The target was ribosomal RNA large subunit methyltransferase H, an RNA-modifying enzyme from the Terrabacteria group.

Target sequence: MQLILLAVGRLKERYWREAQAEYAKRLSGTVQLEIREVEDEPAPDSASDAQRLAALDREASRLERHLRDRDGLVVLDIAGRMLSSEQWSGEYTRLLQSGFGRLVFIVGGSYGLHPRLLARADLRWSFGPATFPHQLARIMVLEQIYRGIRIASGAPYHK

Starting minibinder, 65 residues: SREALLGSLGEAADVLLFLTELYSRLRDEARDVRGDEKEAEYYDRFARATIKAYEEYVRRKEAAL

The predicted pose of the binder on its target:
Amino acid sequence: MQLILLAVGRLKERYWREAQAEYAKRLSGTVQLEIREVEDEPAPDSASDAQRLAALDREASRLERHLRDRDGLVVLDIAGRMLSSEQWSGEYTRLLQSGFGRLVFIVGGSYGLHPRLLARADLRWSFGPATFPHQLARIMVLEQIYRGIRIASGAPYHK
Amino acid sequence: SREALLGSLGEAADVLLFLTELYSRLRDEARDVRGDEKEAEYYDRFARATIKAYEEYVRRKEAAL
């Protein structure tokens, strides 16, 4: 199974890019992982709801160019399901058995993701109510993917 | 919920500790292998920042218990 992390925006700082690379290296020994980025749409903090939705629409169009009909979509969404590592491992196993060609993990930008991507998701996954800097959040996604895969393979990783 | 918050804070702390170890390793390599003190200071700054953030997330987790 090929996995894709598809994220809005780039990691601006070298040390964040190095963190991402180290986690990708850890994953490459277990799964085939590709990381793809699309350009974000900058909008001021004073942006109206309509301006925010328009920015999300443009980001969604860029994200959709990377998607295929047989993709399993895991969308990171604060309103989604909060899962323990064991529960996520169970969902990962279910997705593997669902006949998808690839699993695509979608990480939104500062305003999240357009509702049409949330509606398309095969799993809406939340890391809980706390907010994190978006660069840390991306690294947390990679860690959680790795933990769930290790648990599914029977490896003693959780802790 | 409270359990969800504790989980989130714990996961952030775990990542931050890992990053502290990564940046400390990169600092030491720059200093001890390449003799590049400027690069070593760069990584040392971020090793210190990530351990401070780690401690903050640990405190927040303990306060939520």
């Amino acid at each position: 199974m090929q996995l894709i992390l598809l994220a809005v925006g780039r990691l601006k700082e070298r040390y964040w890019r190095e963190a991402q690379a180290e986690y990708a290296k850890r994953l490459s020994g277990t799964v085939q992982l590709e990381i793809r980025e699309v350009e974000d749409e900058p909008a001021p903090d004073s942006a109206s709801d309509a301006q925010r939705l328009a920015a999300l629409d443009r980001e969604a169009s860029r994200l959709e160019r990377h998607l295929r009909d047989r993709d399993g979509l895991v969308v990171l969404d604060i309103a989604g399901r909060m899962l323990s590592s064991e529960q996520w491992s169970g969902e990962y196993t279910r997705l593997l058995q669902s006949g998808f060609g690839r699993l695509v993990f979608i990480v939104g930008g500062s305003y999240g993701l357009h509702p049409r991507l949330l509606a398309r998701a095969d799993l809406r996954w939340s890391f809980g109510p706390a907010t994190f800097p978006h660069q840390l959040a991306r690294i947390m996604v990679l860690e959680q993917i790795y933990r769930g895969i290790r648990i599914a393979s029977g490896a003693p990783y959780h802790k | 919920s409270r359990e969800a918050l504790l989980g989130s804070l714990g996961e952030a702390a775990d990542v931050l500790l890992f990053l502290t170890e990564l940046y400390s390793r990169l600092r030491d390599e720059a200093r001890d292998v390449r003799g590049d003190e400027k690069e070593a200071e760069y990584y040392d700054r971020f090793a210190r920042a990530t351990i401070k953030a780690y401690e903050e997330y640990v405190r927040r987790k303990e306060a939520a218990l």

The site combined a helical stretch of the target from Arg14 to Arg26, another around Leu136 to Gln144, and loops including Met82, Leu83 and Ser126 to Pro133. The binder faced it with two helices. All structures and outcomes below were computed, and none was checked by experiment.

## Variant 1: position 16

In silico, the affinity of the leucine 16 to isoleucine variant declined relative to the starting design, the initial running best. Leu16, in the binder's first helix, had rested against target Leu136, whereas the variant could not be placed reliably. Branching nearer the backbone may have spoiled the fit.

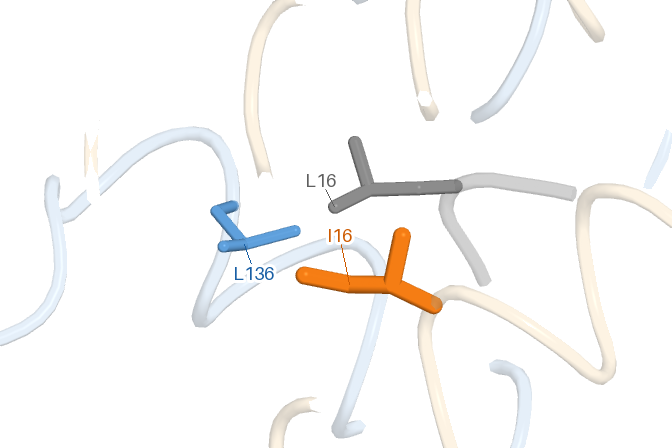
Leucine 16 to isoleucine near target Leu136, with the old side chain gray, the new one orange and the target blue. Only one of the repeated predictions is pictured each time, with dashes for its possible hydrogen bonds; the text counts only contacts that most of the models share.

## Variant 2: positions 23, 39 and 42

Changing tyrosine 23 to valine, glutamate 39 to tyrosine and tyrosine 42 to leucine hurt predicted binding. Both original tyrosines, one on each binder helix, had hydrogen-bonded to the backbone of target Tyr15, and Glu39 had paired with target Arg14. The mutations removed those groups, but no dependable pose emerged and none could be blamed alone.

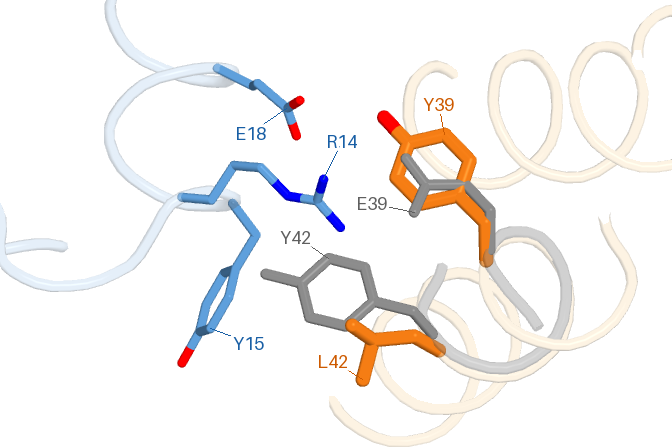
Tyrosine 42 to leucine and glutamate 39 to tyrosine, overlaid on the earlier pose, near target Arg14, Tyr15 and Glu18.

## Variant 3: position 23

Consider tyrosine 23 to phenylalanine: relative to the running best, predicted affinity was lowered. Phenylalanine kept the ring but lacked the hydroxyl that had bonded to the backbone of target Tyr15, and the binder's placement became uncertain. That hydrogen bond probably helped to locate the first helix.

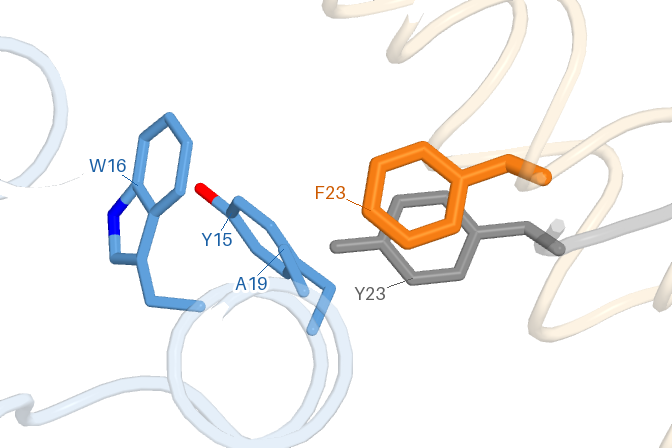
Tyrosine 23 to phenylalanine near target Tyr15, Trp16 and Ala19.

## Variant 4: position 11

When glutamate 11 to leucine was modeled, the complex was greatly stabilized. On the first helix, Glu11 had made a hydrogen bond to target Gln144 and a salt bridge with Arg147, but sat near the target's negative Glu143. Leucine packed against these residues and target Phe127 and Met140. Relief of repulsion and added nonpolar contact likely outweighed the lost polar bonds. Leu11 was carried forward.

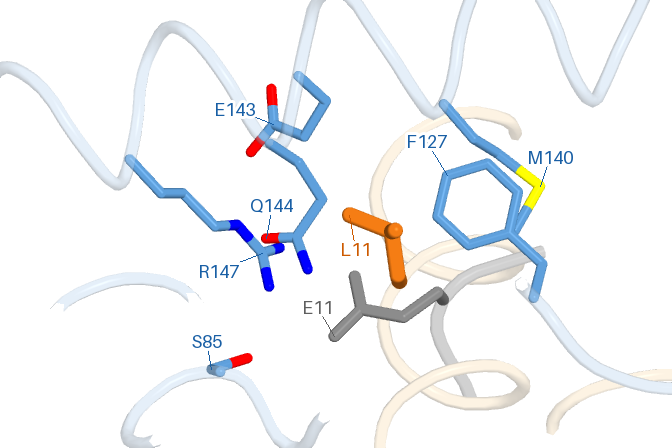
Glutamate 11 to leucine near target Phe127, Met140, Glu143, Gln144 and Arg147.

## Variant 5: positions 3, 8 and 46

Introducing glutamate 3 to valine, serine 8 to tryptophan and phenylalanine 46 to arginine sharply lowered predicted affinity. Glu3 had only grazed the target, but Ser8 had bonded to the backbone of target Phe127 and Phe46 had leaned on target Tyr15. With no trustworthy pose, the cause remained unresolved.

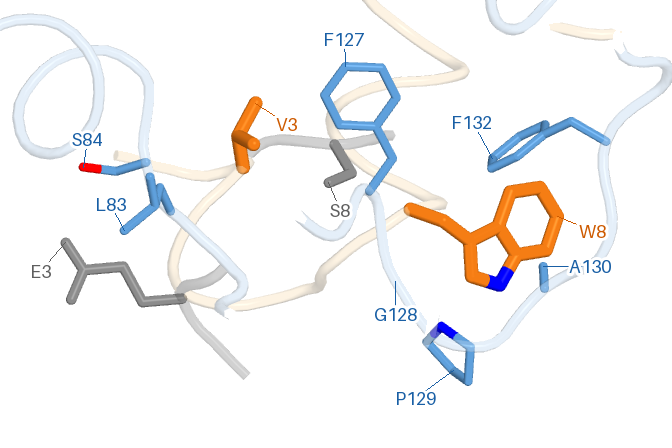
Serine 8 to tryptophan and glutamate 3 to valine near target Ser84, Phe127 and Phe132.

## Variant 6: position 16

The leucine 16 to lysine variant was expected to bind far less tightly than the running best. It yielded no convincing complex. Lysine put a charge where leucine had met the target's nonpolar Leu136, and burying that charge would probably be costly.

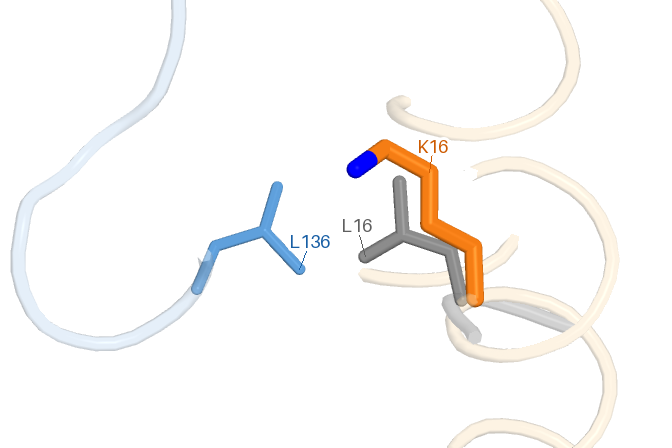
Leucine 16 to lysine, overlaid on the earlier pose, near target Leu136.

## Variant 7: position 22

In silico, the affinity of the leucine 22 to isoleucine variant fell far below that of the running best. Either side chain reached from the first helix to target Glu22, so the contacts did not explain the drop. Isoleucine's weaker preference for helices may have contributed.

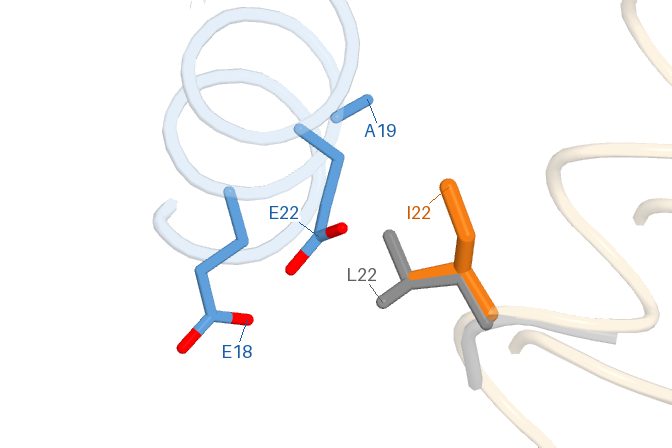
Leucine 22 to isoleucine near target Glu18, Ala19 and Glu22.

## Variant 8: position 26

The leucine 26 to arginine mutation helped predicted binding. Leu26, on the first helix, had hardly reached target Glu18, while arginine formed salt bridges with target Glu18 and Glu22. Binder Arg25 lost its own bridge to Glu22, but position 26 seemed better placed to serve this acidic patch. Arg26 joined Leu11 in the running best.

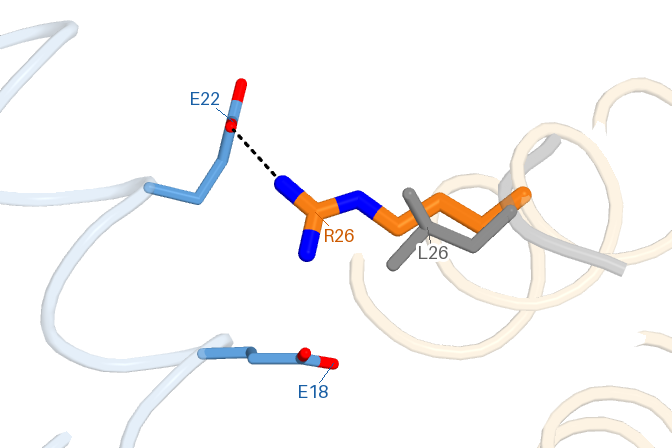
Leucine 26 to arginine near target Glu18 and Glu22.

## Variant 9: position 42

Consider tyrosine 42 to lysine: computed affinity was neither clearly raised nor lowered. This second-helix position gave up packing on target Arg14 and Tyr15, and a hydrogen bond to the latter's backbone, for a salt bridge with target Glu18. Binder Glu39 also lost its bridge to Arg14. Gains and losses apparently balanced, and the running best stood.

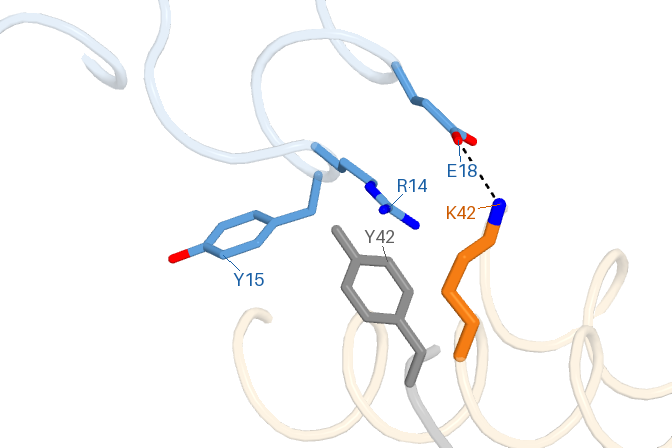
Tyrosine 42 to lysine near target Arg14, Tyr15 and Glu18.

## Variant 10: positions 7, 42 and 53

When glycine 7 to tryptophan, tyrosine 42 to lysine and alanine 53 to isoleucine were modeled together, the complex was strongly stabilized. Neither Gly7 nor Ala53 had touched the target consistently. In a shifted pose, Trp7 on the first helix covered target Met82, Leu83 and Phe127, and Ile53 on the second met target Trp16. Lys42 paired with target Glu18, despite the target's positive Arg14 nearby.

Since lysine alone had been neutral, the new hydrophobic packing was a plausible cause, though no single mutation could be credited. All three were carried forward.

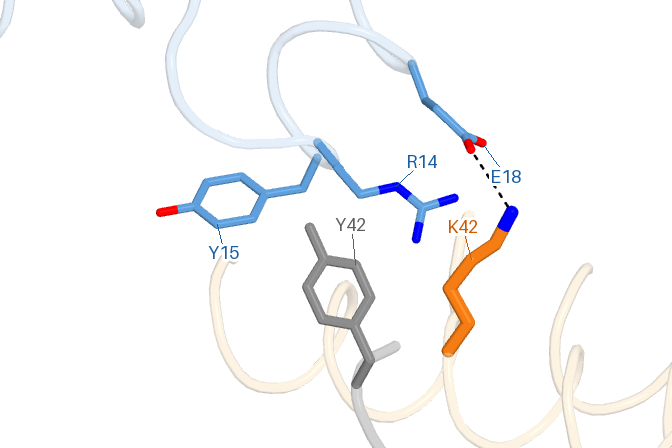
Tyrosine 42 to lysine beside target Arg14, Tyr15 and Glu18.

## Variant 11: position 18

Introducing phenylalanine 18 to arginine kept predicted affinity about level. The ring had extended from the first helix to target Tyr23, Arg26 and Lys159. Arginine instead made a salt bridge with target Glu143 and a hydrogen bond to Tyr157, while approaching the target's like-charged Arg147. The trade appeared even, and Phe18 stayed.

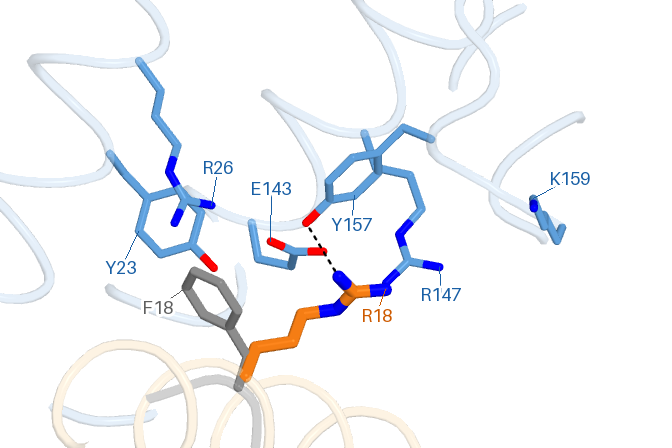
Phenylalanine 18 to arginine near target Tyr23, Arg26, Glu143, Arg147, Tyr157 and Lys159.

## Variant 12: position 53

The isoleucine 53 to methionine variant was expected to bind about as well as the running best. Methionine kept the contact with target Trp16 and added Tyr15, which binder Thr50 no longer touched. Either sizeable nonpolar side chain seemed adequate, and Ile53 was retained.

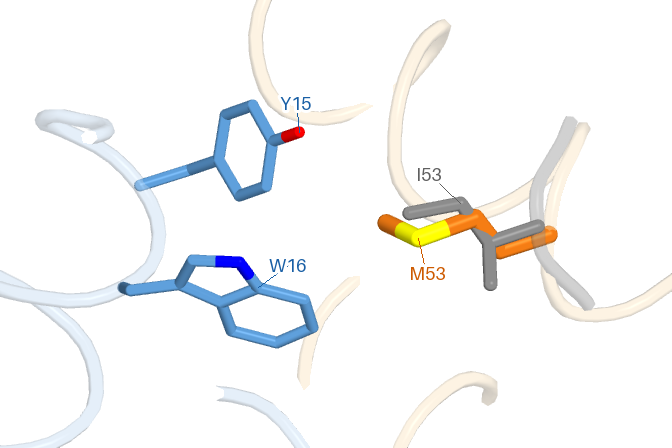
Isoleucine 53 to methionine near target Tyr15 and Trp16.

## Variant 13: positions 16, 49 and 60

In silico, affinity declined steeply with leucine 16 to phenylalanine, alanine 49 to glycine and arginine 60 to valine. Leu16 had nestled against target Trp16 and Leu136, Ala49 had met target Tyr15, and Arg60 had merely brushed the target. The variant's pose was unreliable. Crowding by phenylalanine or loosening of the second helix by glycine could have contributed.

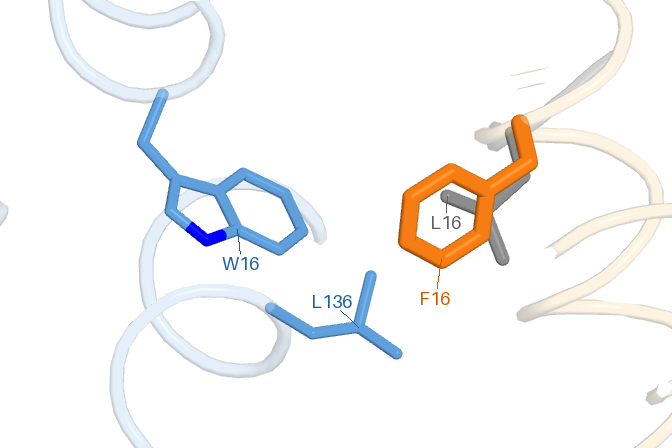
Leucine 16 to phenylalanine near target Trp16 and Leu136.

## Variant 14: position 8

The serine 8 to tryptophan mutation, made alone, hurt predicted binding. Serine had hydrogen-bonded to the target backbone at Phe127 and Ala130. Tryptophan replaced those bonds with packing that included target Phe132, Met140 and Gln144, while binder Trp7 lost hold of target Met82 and Phe127. A small polar residue probably suited this loop better.

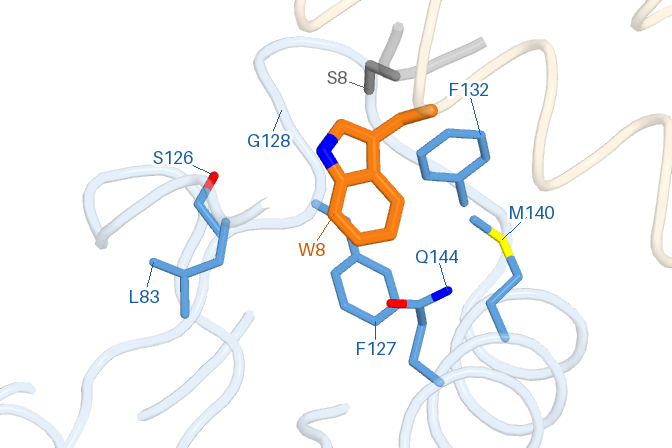
Serine 8 to tryptophan near target Phe127, Gly128, Phe132, Met140 and Gln144.

## Variant 15: positions 4, 26 and 46

Consider alanine 4 to valine, arginine 26 to glutamate and phenylalanine 46 to valine: predicted affinity was greatly lowered. Val4 kept alanine's contacts, but Glu26 lost the salt bridges to target Glu18 and Glu22, and Val46 no longer reached Glu18. Reversing the charge beside an acidic patch was a likely contributor, although it was not isolated.

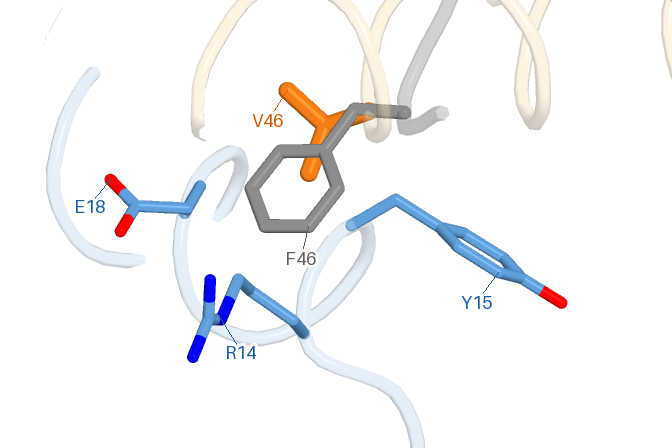
Phenylalanine 46 to valine near target Arg14, Tyr15 and Glu18.

## Variant 16: position 7

When tryptophan 7 to phenylalanine was modeled, the stability of the complex was essentially unaffected. The smaller ring still met target Met82, though not Leu83 or Phe127, suggesting that partial aromatic coverage sufficed. Trp7 remained in the running best.

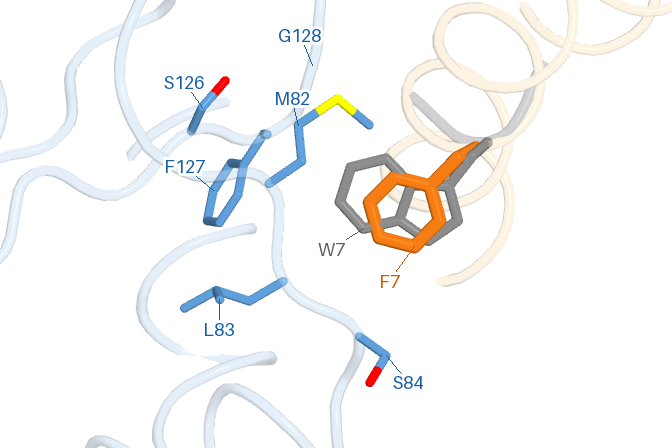
Tryptophan 7 to phenylalanine near target Met82, Leu83 and Phe127.

## Variant 17: positions 8, 46 and 53

Introducing serine 8 to isoleucine, phenylalanine 46 to glycine and isoleucine 53 to valine severely lowered predicted affinity. The binder shifted, and Ile8 touched target Met82 and Phe127 without serine's hydrogen bonds. Gly46 and Val53 lost steady contact with the target helix bearing Tyr15 and Trp16. Both binder helices thus seemed to lose anchors, in unknown proportion.

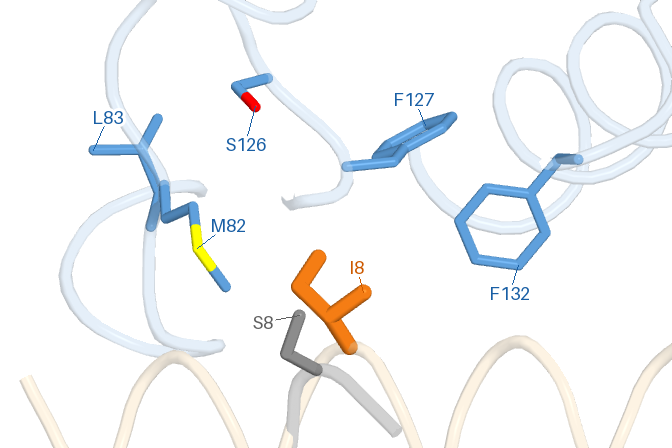
Serine 8 to isoleucine, with the old binder overlaid on the new pose, near target Met82, Phe127 and Phe132.

## Variant 18: position 46

The phenylalanine 46 to tyrosine variant was expected to bind about as tightly as the running best. Both rings lay against target Arg14, Tyr15 and Glu18, and the added hydroxyl brought no new contact. Phe46 was kept.

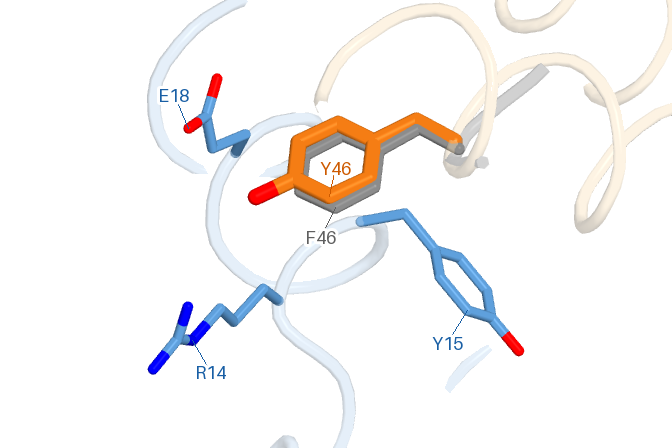
Phenylalanine 46 to tyrosine near target Arg14, Tyr15 and Glu18.

## What the predictions favored

The overall best was variant 10, carrying Trp7, Leu11, Arg26, Lys42 and Ile53. It was predicted to bind far better than the start, with a confidently modeled interface.

Final sequence: SREALLWSLGLAADVLLFLTELYSRRRDEARDVRGDEKEAEKYDRFARATIKIYEEYVRRKEAAL

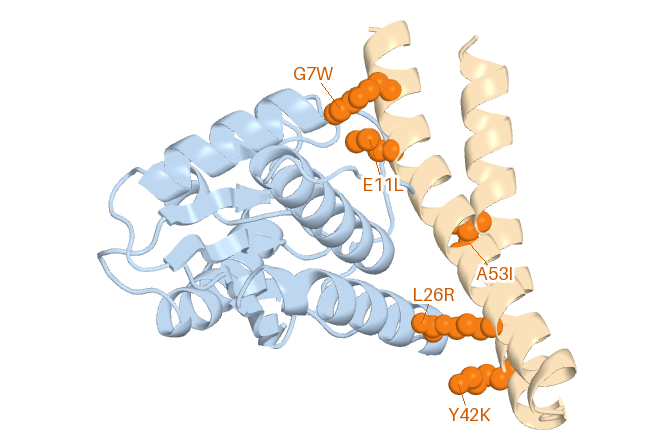
The final complex, with the target pale blue, the binder pale orange and side chains that differ from the start as orange spheres.

On the binder's first helix, the predictions favored an aromatic ring at position 7 against target Met82, serine at 8 for bonding to the loop backbone, and leucine at 11 beside target Phe127. They also favored leucine at 16 and 22, tyrosine with its hydroxyl at 23, and arginine at 26 facing target Glu18 and Glu22. Position 18 accepted phenylalanine or arginine.

On the second helix, they favored an aromatic residue at 46 and isoleucine or methionine at 53, covering target Tyr15 and Trp16. Tyrosine and lysine served about equally at 42.

The predictions argued against acidic residues facing the target's glutamates, lysine at 16, bulk at 8 and isoleucine at 16 or 22. Shrinking positions 46 and 53 also looked unfavorable, although that evidence came only from combined mutations.